Reshaping a helical minibinder against a Rhodococcus ANTAR protein

The starting design was a 93-residue minibinder that laid its first two helices, and the loop between them, against an ANTAR domain-containing protein from Rhodococcus. All structures and binding effects described here were computed, with nothing measured.

Target sequence: MSHNVVDLRSQPLRQQRTERDVLATAEHILIECRGYSGDAAFDELMDVARRHHVDVRRAAERLIDLAAKDSRAVAEASRLHGAETAALDETWAPMLANRHAS

Starting binder: DLREEIRFFYRLYRNGSSNPEIILRFIRRFIRRIFRVFRRQAKVDPEEKEELEELYYEVRELYEEIEKLDGEPLEEKIKRFFDLLFKIEKELD

Structure prediction before any mutation:
Amino acid sequence: MSHNVVDLRSQPLRQQRTERDVLATAEHILIECRGYSGDAAFDELMDVARRHHVDVRRAAERLIDLAAKDSRAVAEASRLHGAETAALDETWAPMLANRHAS
Amino acid sequence: DLREEIRFFYRLYRNGSSNPEIILRFIRRFIRRIFRVFRRQAKVDPEEKEELEELYYEVRELYEEIEKLDGEPLEEKIKRFFDLLFKIEKELD
């Protein structure tokens, strides 16, 4: 018997979990910062990705990175990451700067 | 703009999102937006209006099947969604 048919289930499942986790984390940030429903948070991620012609996963990853960093350091670094990253940062850095962490 | 939404979905799907939940959530998002567009296009006129109403009905049926988790398997629903996008894109030309 030549073996299990290529672990397609394994590969898609692993990719699904990673992508799902990234999107879910970004959505929670938007829910917290914007007061959104889950659908509205999903829609913002899709709208931002569409508007700036970036992959939705990369947009979600950038939001997560911004939320984990000092907003001052983010503003200084944005120039180094190219125009697409700068557009994402301009969208979300003000939101995160108004976030009350303490 | 509907054209930009359609092209974005093609890119999202082509770029290899294999997560069925994300695809279904996008379809729901698209259907919500197109319902708004169709309701605002009341001025579109008689011949084009009739074809748009048929497309609206197809969109509504697909939405109800997705919400009920009813009918065809996911792959067939995605295929119908692509067929619907193609028809809408032609109508916008």
């Amino acid at each position: 018997m030549s073996h299990n048919v290529v672990d397609l289930r394994s590969q898609p499942l692993r990719q699904q979990r990673t992508e799902r986790d990234v999107l879910a984390t970004a959505e929670h940030i938007l829910i917290e910062c914007r007061g959104y429903s889950g659908d509205a948070a999903f829609d913002e991620l899709m709208d931002v990705a569409r508007r700036h012609h970036v992959d939705v996963r990369r947009a979600a990853e950038r939001l997560i990175d911004l939320a984990a960093k000092d907003s001052r350091a983010v503003a200084e670094a944005s120039r180094l990451h190219g125009a697409e990253t700068a557009a994402l940062d301009e969208t979300w850095a003000p939101m995160l700067a108004n976030r009350h962490a303490s | 703009d509907l054209r930009e939404e359609i092209r974005f979905f093609y890119r999202l799907y082509r770029n290899g999102s294999s997560n069925p939940e994300i695809i279904l959530r996008f379809i729901r998002r698209f259907i919500r937006r197109i319902f708004r567009v169709f309701r605002r296009q009341a001025k579109v006129d008689p011949e084009e209006k009739e074809e748009l109403e048929e497309l609206y009905y197809e969109v509504r049926e697909l939405y109800e099947e997705i919400e009920k988790l009813d009918g065809e398997p996911l792959e067939e629903k995605i295929k119908r969604f692509f067929d619907l996008l193609f028809k809408i894109e032609k109508e916008l030309d």

Binder F8 and L12 on helix 1, with I22 and F26 on helix 2, covered a hydrophobic patch that included target L23, M46, A49 and V56. Salt bridges surrounded it: binder E4 and E5 paired with target R50, while binder R25, R29, R32 and R33 met an acidic strip of target E27, D43 and D47. Each trial mutated the best binder so far, called the reference.

1. E4->D, S18->N and E89->V gave a large predicted loss, and the binder could not be placed reliably. Of these, only E4 had held a steady contact, its salt bridge to target R50. A shorter acid might not reach, but the contacts leave the size of the loss unexplained.

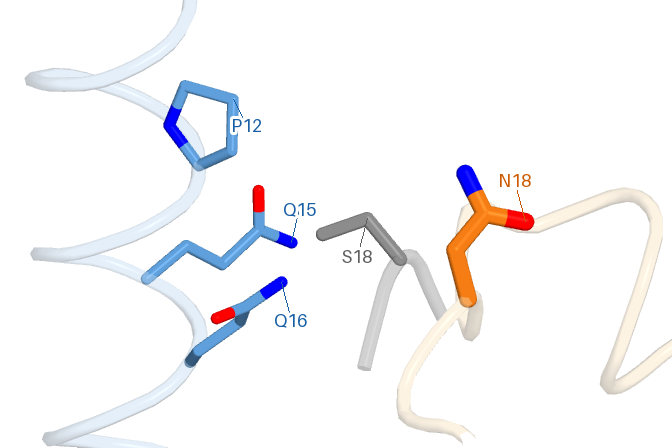
S18->N overlaid on the reference pose near target P12, Q15 and Q16, with the old side chain gray, the new one orange and target residues blue. The close-ups each come from a single predicted structure, whose polar contacts are dashed; the text follows the consensus of the predictions, so the two can differ.

2. With E5->A, F8->Y, F26->R and R29->K, the modelled interface deteriorated sharply, leaving no dependable pose. F8, F26 and R29 had all rested on target M46. Putting a charged arginine at position 26, against that nonpolar side chain, was plausibly costly.

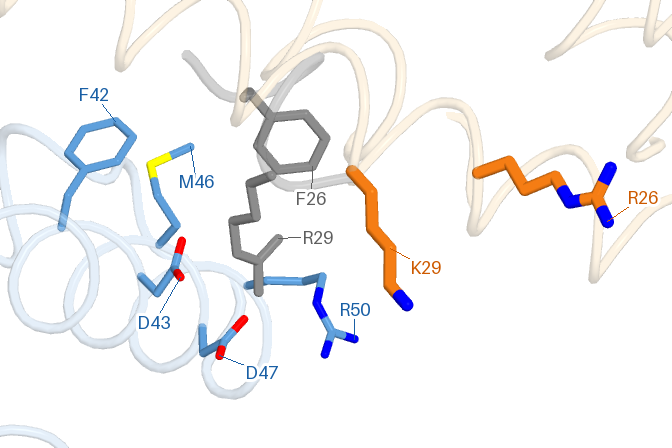
R29->K and F26->R beside target F42, D43, M46, D47 and R50.

3. E5->Q, S18->K, I22->R and R32->Q were far inferior by the score, and the placement became uncertain. The glutamines removed charges that had paired with target R50 and D43, while arginine replaced an isoleucine lying against target E19 and L23. Any of these could have contributed.

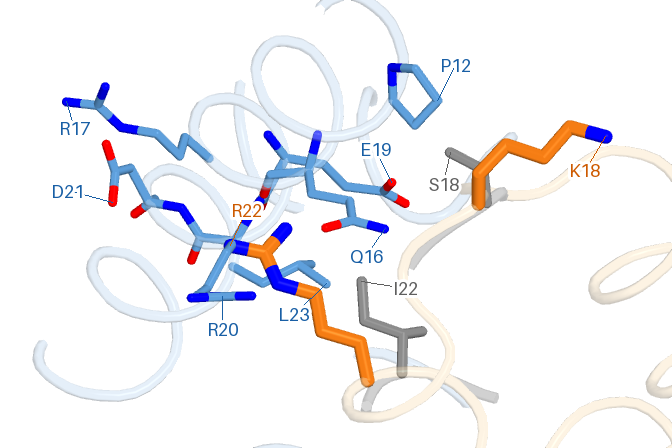
I22->R and S18->K overlaid on the reference pose near target Q16, E19, R20 and L23.

4. After E5->D, E21->H, R25->F and R33->Y, the modelled interaction was much weaker, with no convincing arrangement. R25 and R33 had formed salt bridges to target E27 and D47. Aromatic rings cannot supply that charge, which may have loosened helix 2 from the acidic strip.

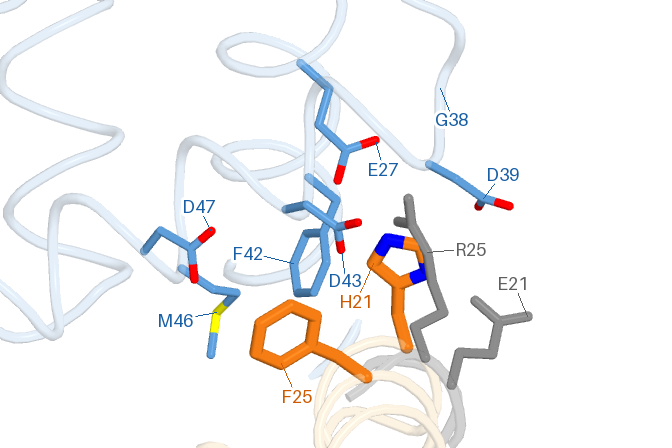
R25->F and E21->H with target E27, G38, D39 and F42.

5. E5->N, N19->Q, E21->Y and R32->F produced a large predicted loss and an unresolved pose. Binder N19 in the loop and E21 on helix 2 had only grazed target R20. Neutralizing E5 and R32, the partners of target R50 and D43, was one possible cause.

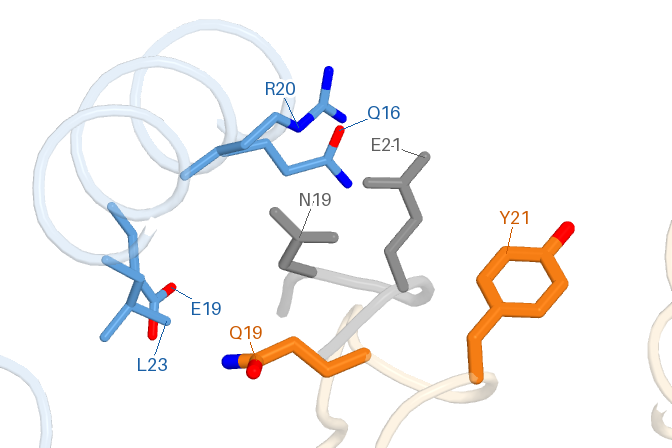
N19->Q and E21->Y overlaid on the reference pose near target Q16, E19, R20 and L23.

6. The combination of E4->K, F8->Y and E21->D was far inferior by the score, with no trustworthy placement. Lysine reversed a charge that had attracted target R50, and tyrosine added a hydroxyl to a ring lying on target M46, A49 and R50. Repulsion and a poorly accommodated polar group were both plausible.

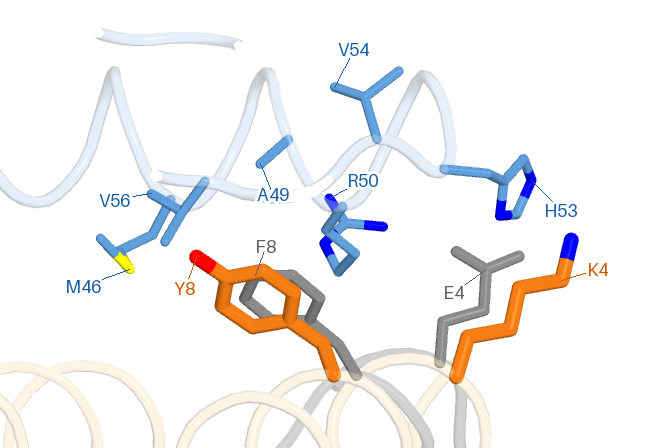
F8->Y and E4->K overlaid on the reference pose near target M46, A49, R50 and H53.

7. With E4->D, G16->N and R29->Y, the modelled interface improved, and this variant became the reference. R29 had bridged target D43 and D47 but sat near the positive target R50. Y29 lay across target D43, M46 and D47 and hydrogen-bonded to D47 and R50, apparently turning a repulsion into a useful contact. On helix 1, D4 gave up the salt bridge to target R50, and N16 brushed target E19. Binder F26 also gained packing against target F42 and V56.

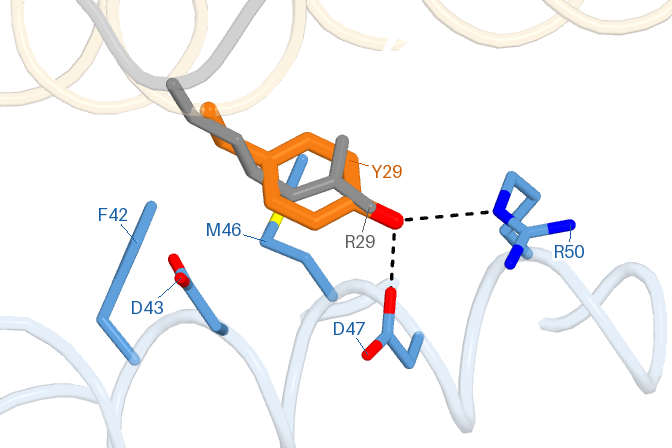
R29->Y among target F42, D43, M46, D47 and R50.

8. N16->T, I22->V and R33->Q left the modelled interaction about level and were not kept. T16 hydrogen-bonded to target E19, V22 retained the packing on target R20 and L23, and Q33 shed both a like charge and most of the contact at target R50. Small effects may have cancelled.

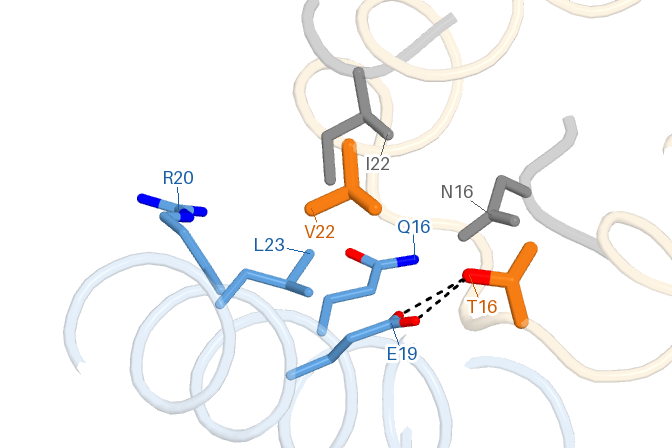
I22->V and N16->T beside target Q16, E19, R20 and L23.

9. R25->L, F26->E and R28->N, all on helix 2, brought a large predicted loss and no reliable pose. R25 had paired with target E27 and D39, and F26 had covered target F42, M46 and V56. Removing a positive charge while putting an acid into that hydrophobic patch probably suited neither surface.

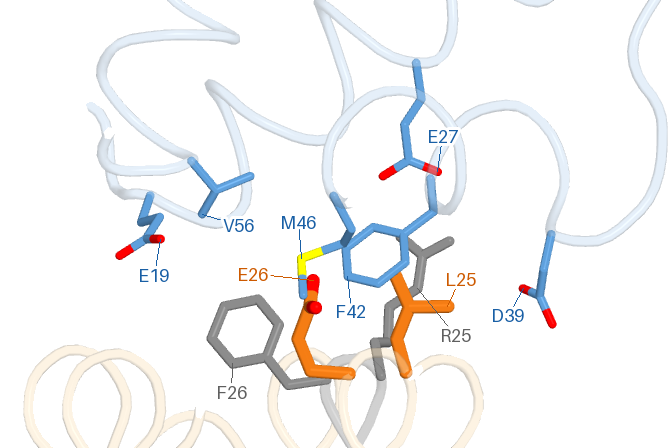
F26->E and R25->L overlaid on the reference pose near target E27, D39, F42, M46 and V56.

10. E5->R, E21->L, R25->N and R32->Q made the modelled interaction far weaker and the pose doubtful. They removed the binder's partners for target R20, E27, D39 and D43, and put a positive charge near target R50. Lost charge complementarity was the likely explanation.

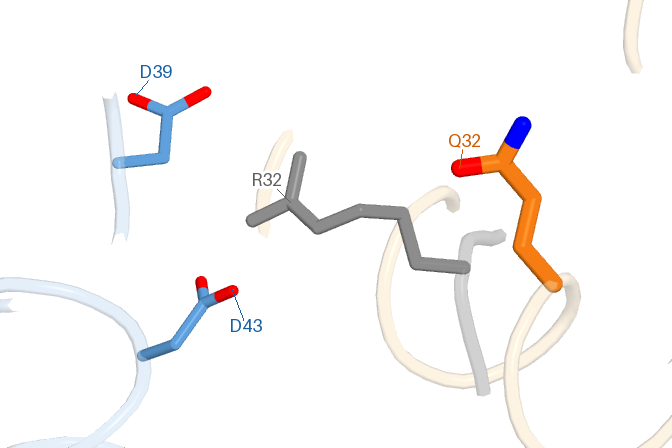
R32->Q overlaid on the reference pose near target D39 and D43.

11. Under Y29->F, R32->I and R33->D, the modelled interface deteriorated so much that no clear pose remained. Phenylalanine lacked the hydroxyl for hydrogen bonding to target D47 and R50, and isoleucine could not pair with target D39 and D43. D33 also added an acid to a helix facing acids.

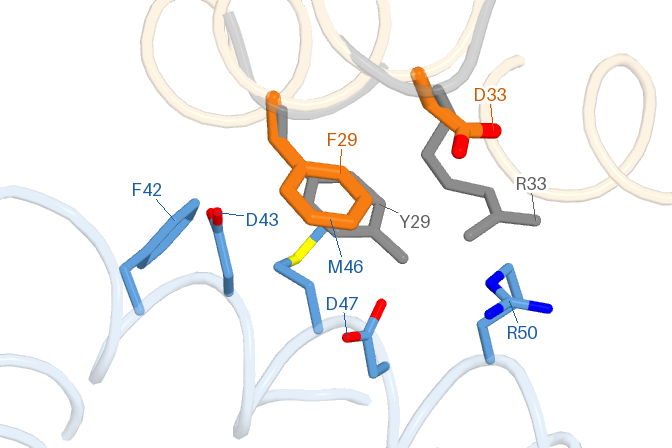
Y29->F and R33->D overlaid on the reference pose near target D43, M46, D47 and R50.

12. N16->F, R28->L and R32->S were inferior by the score. F16 made new contacts with target L23 and V56, and position 28 stayed out of contact, but S32 lost the salt bridges to target D39 and D43. The added packing seemingly did not make up for them.

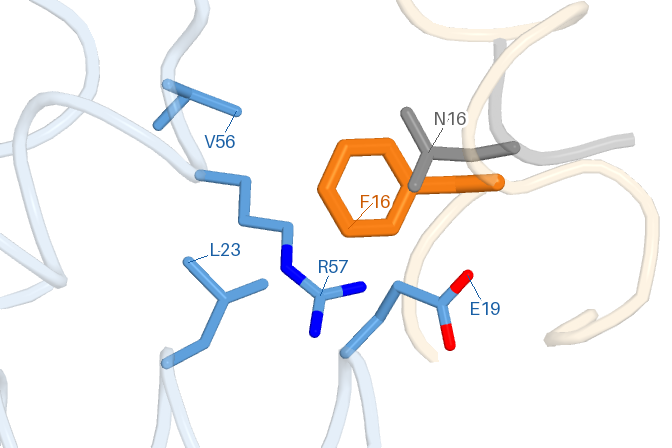
N16->F beside target E19, L23, V56 and R57.

13. N19->D, I22->L and R33->V gave a predicted gain and were carried forward. From the loop, binder D19 formed a new salt bridge to target R20, while L22 lay against target E19 and L23. V33 removed a positive charge beside target R50, although binder R36 now approached it. The new ion pair was a plausible contributor, but was not tested alone.

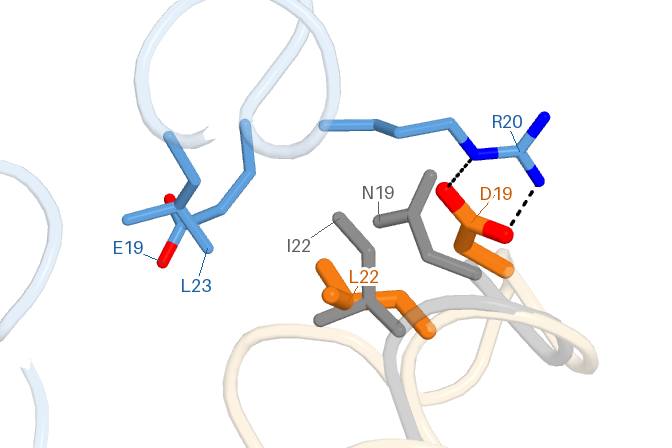
I22->L and N19->D with target E19, R20 and L23.

14. E5->D, F26->Y and R32->P were about even with the reference by the score, so it stayed. D5 kept the salt bridge to target R50, and Y26 preserved the aromatic packing while hydrogen-bonding to target E19. Proline, usually awkward in a helix, lost the contacts with target D39 and D43. Binder R28 reached both instead, perhaps compensating.

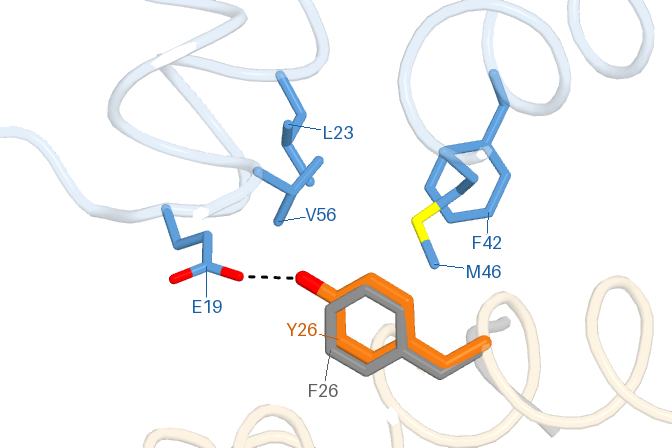
F26->Y among target E19, L23, F42, M46 and V56.

15. With E5->D, Y10->V, F81->L and D83->E, the modelled interaction grew stronger, giving a new reference. D5 met target R50 as E5 had, while position 10 on helix 1 and positions 81 and 83 on helix 4 made no steady target contact. The effect may have been indirect: binder D4 now touched target H53, V33 settled against target R50, and Y29 hydrogen-bonded to the backbone of target D47.

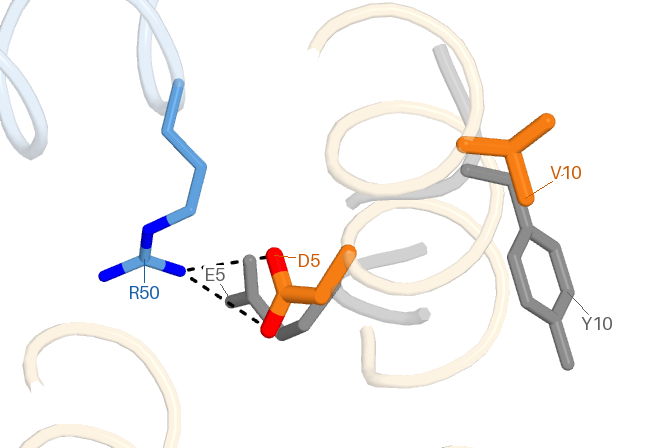
E5->D and Y10->V with target R50.

16. F8->Q, F30->D and R36->N caused a large predicted loss, and the binder shifted. F8 and, from helix 2, F30 had both leaned on target R50, while R36 had paired with target D47. None of the polar replacements held a contact, and helix 1 also lost packing on target E19, H53 and V56. The rings had probably helped seat the binder.

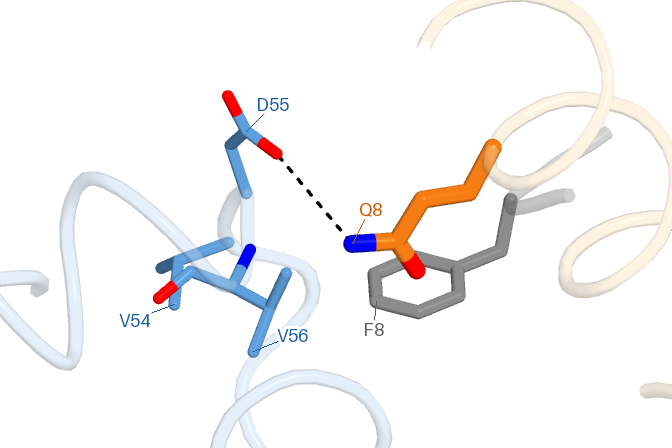
F8->Q near target V54, D55 and V56, with the old binder overlaid on the new pose.

17. D19->T, R25->Y and F26->L were far inferior by the score, with no credible placement. The first two removed the charges that paired with target R20, E27 and D39. Leucine remained hydrophobic but may have covered target L23, F42 and M46 less fully than the ring had.

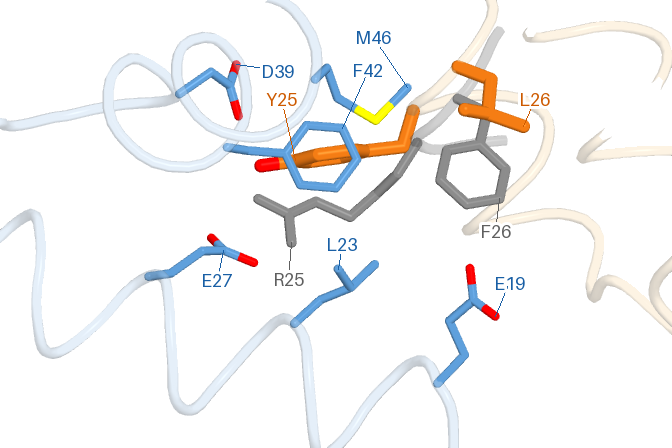
R25->Y and F26->L overlaid on the reference pose near target L23, E27, D39, F42 and M46.

18. After L12->K, N16->F and Y29->F, the modelled interface deteriorated greatly. K12 traded packing on target V56 for salt bridges to target E19 and D55, and F16 lost the asparagine's hydrogen bond to target E19. F29 still packed but made no hydrogen bonds to target D47 or R50. The new ion pairs apparently could not offset these losses.

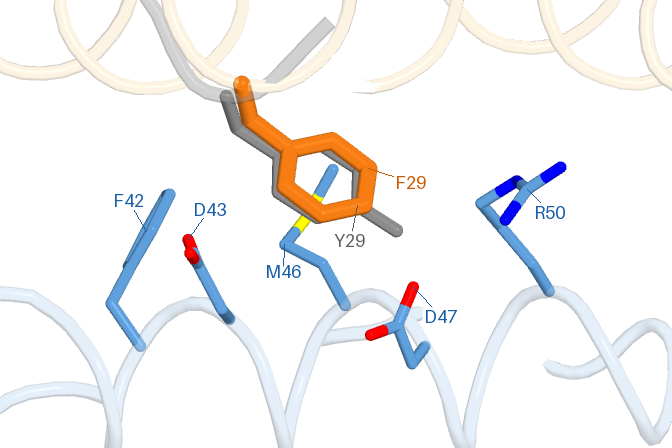
Y29->F among target F42, D43, M46, D47 and R50.

The best design came from trial 15 and was far superior to the start by the score, with a confidently predicted interface. It carried E4->D, E5->D, Y10->V, G16->N, N19->D, I22->L, R29->Y, R33->V, F81->L and D83->E.

Final binder: DLRDDIRFFVRLYRNNSSDPELILRFIRYFIRVIFRVFRRQAKVDPEEKEELEELYYEVRELYEEIEKLDGEPLEEKIKRLFELLFKIEKELD

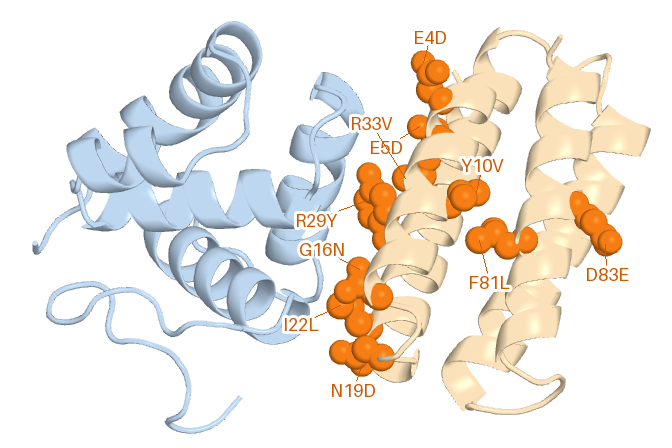
The final complex, with the target pale blue, the binder pale orange and side chains that differ from the start as orange spheres.

Against this target, the predictions favored a hydrophobic center ringed by matched charges. The center used an aromatic ring at binder position 26, against target L23, F42 and M46, with aliphatic side chains at positions 12 and 22 and phenylalanines at 8 and 30 beside target R50. Tyrosine suited position 29, where it could both pack and hydrogen-bond. Around the edge, the favored design used acids at positions 5, 19 and 21 for target R50 and R20, a small polar residue at 16 for target E19, and arginines at 25, 32 and 36 for the acidic strip.

The predictions disfavored variants that put a charge at binder position 12, 22 or 26, replaced F8 or R25, or removed the Y29 hydroxyl. Loss of binder R32 was tolerated only when R28 took over its partners. Because the mutations always came in groups, each of these preferences remains an inference.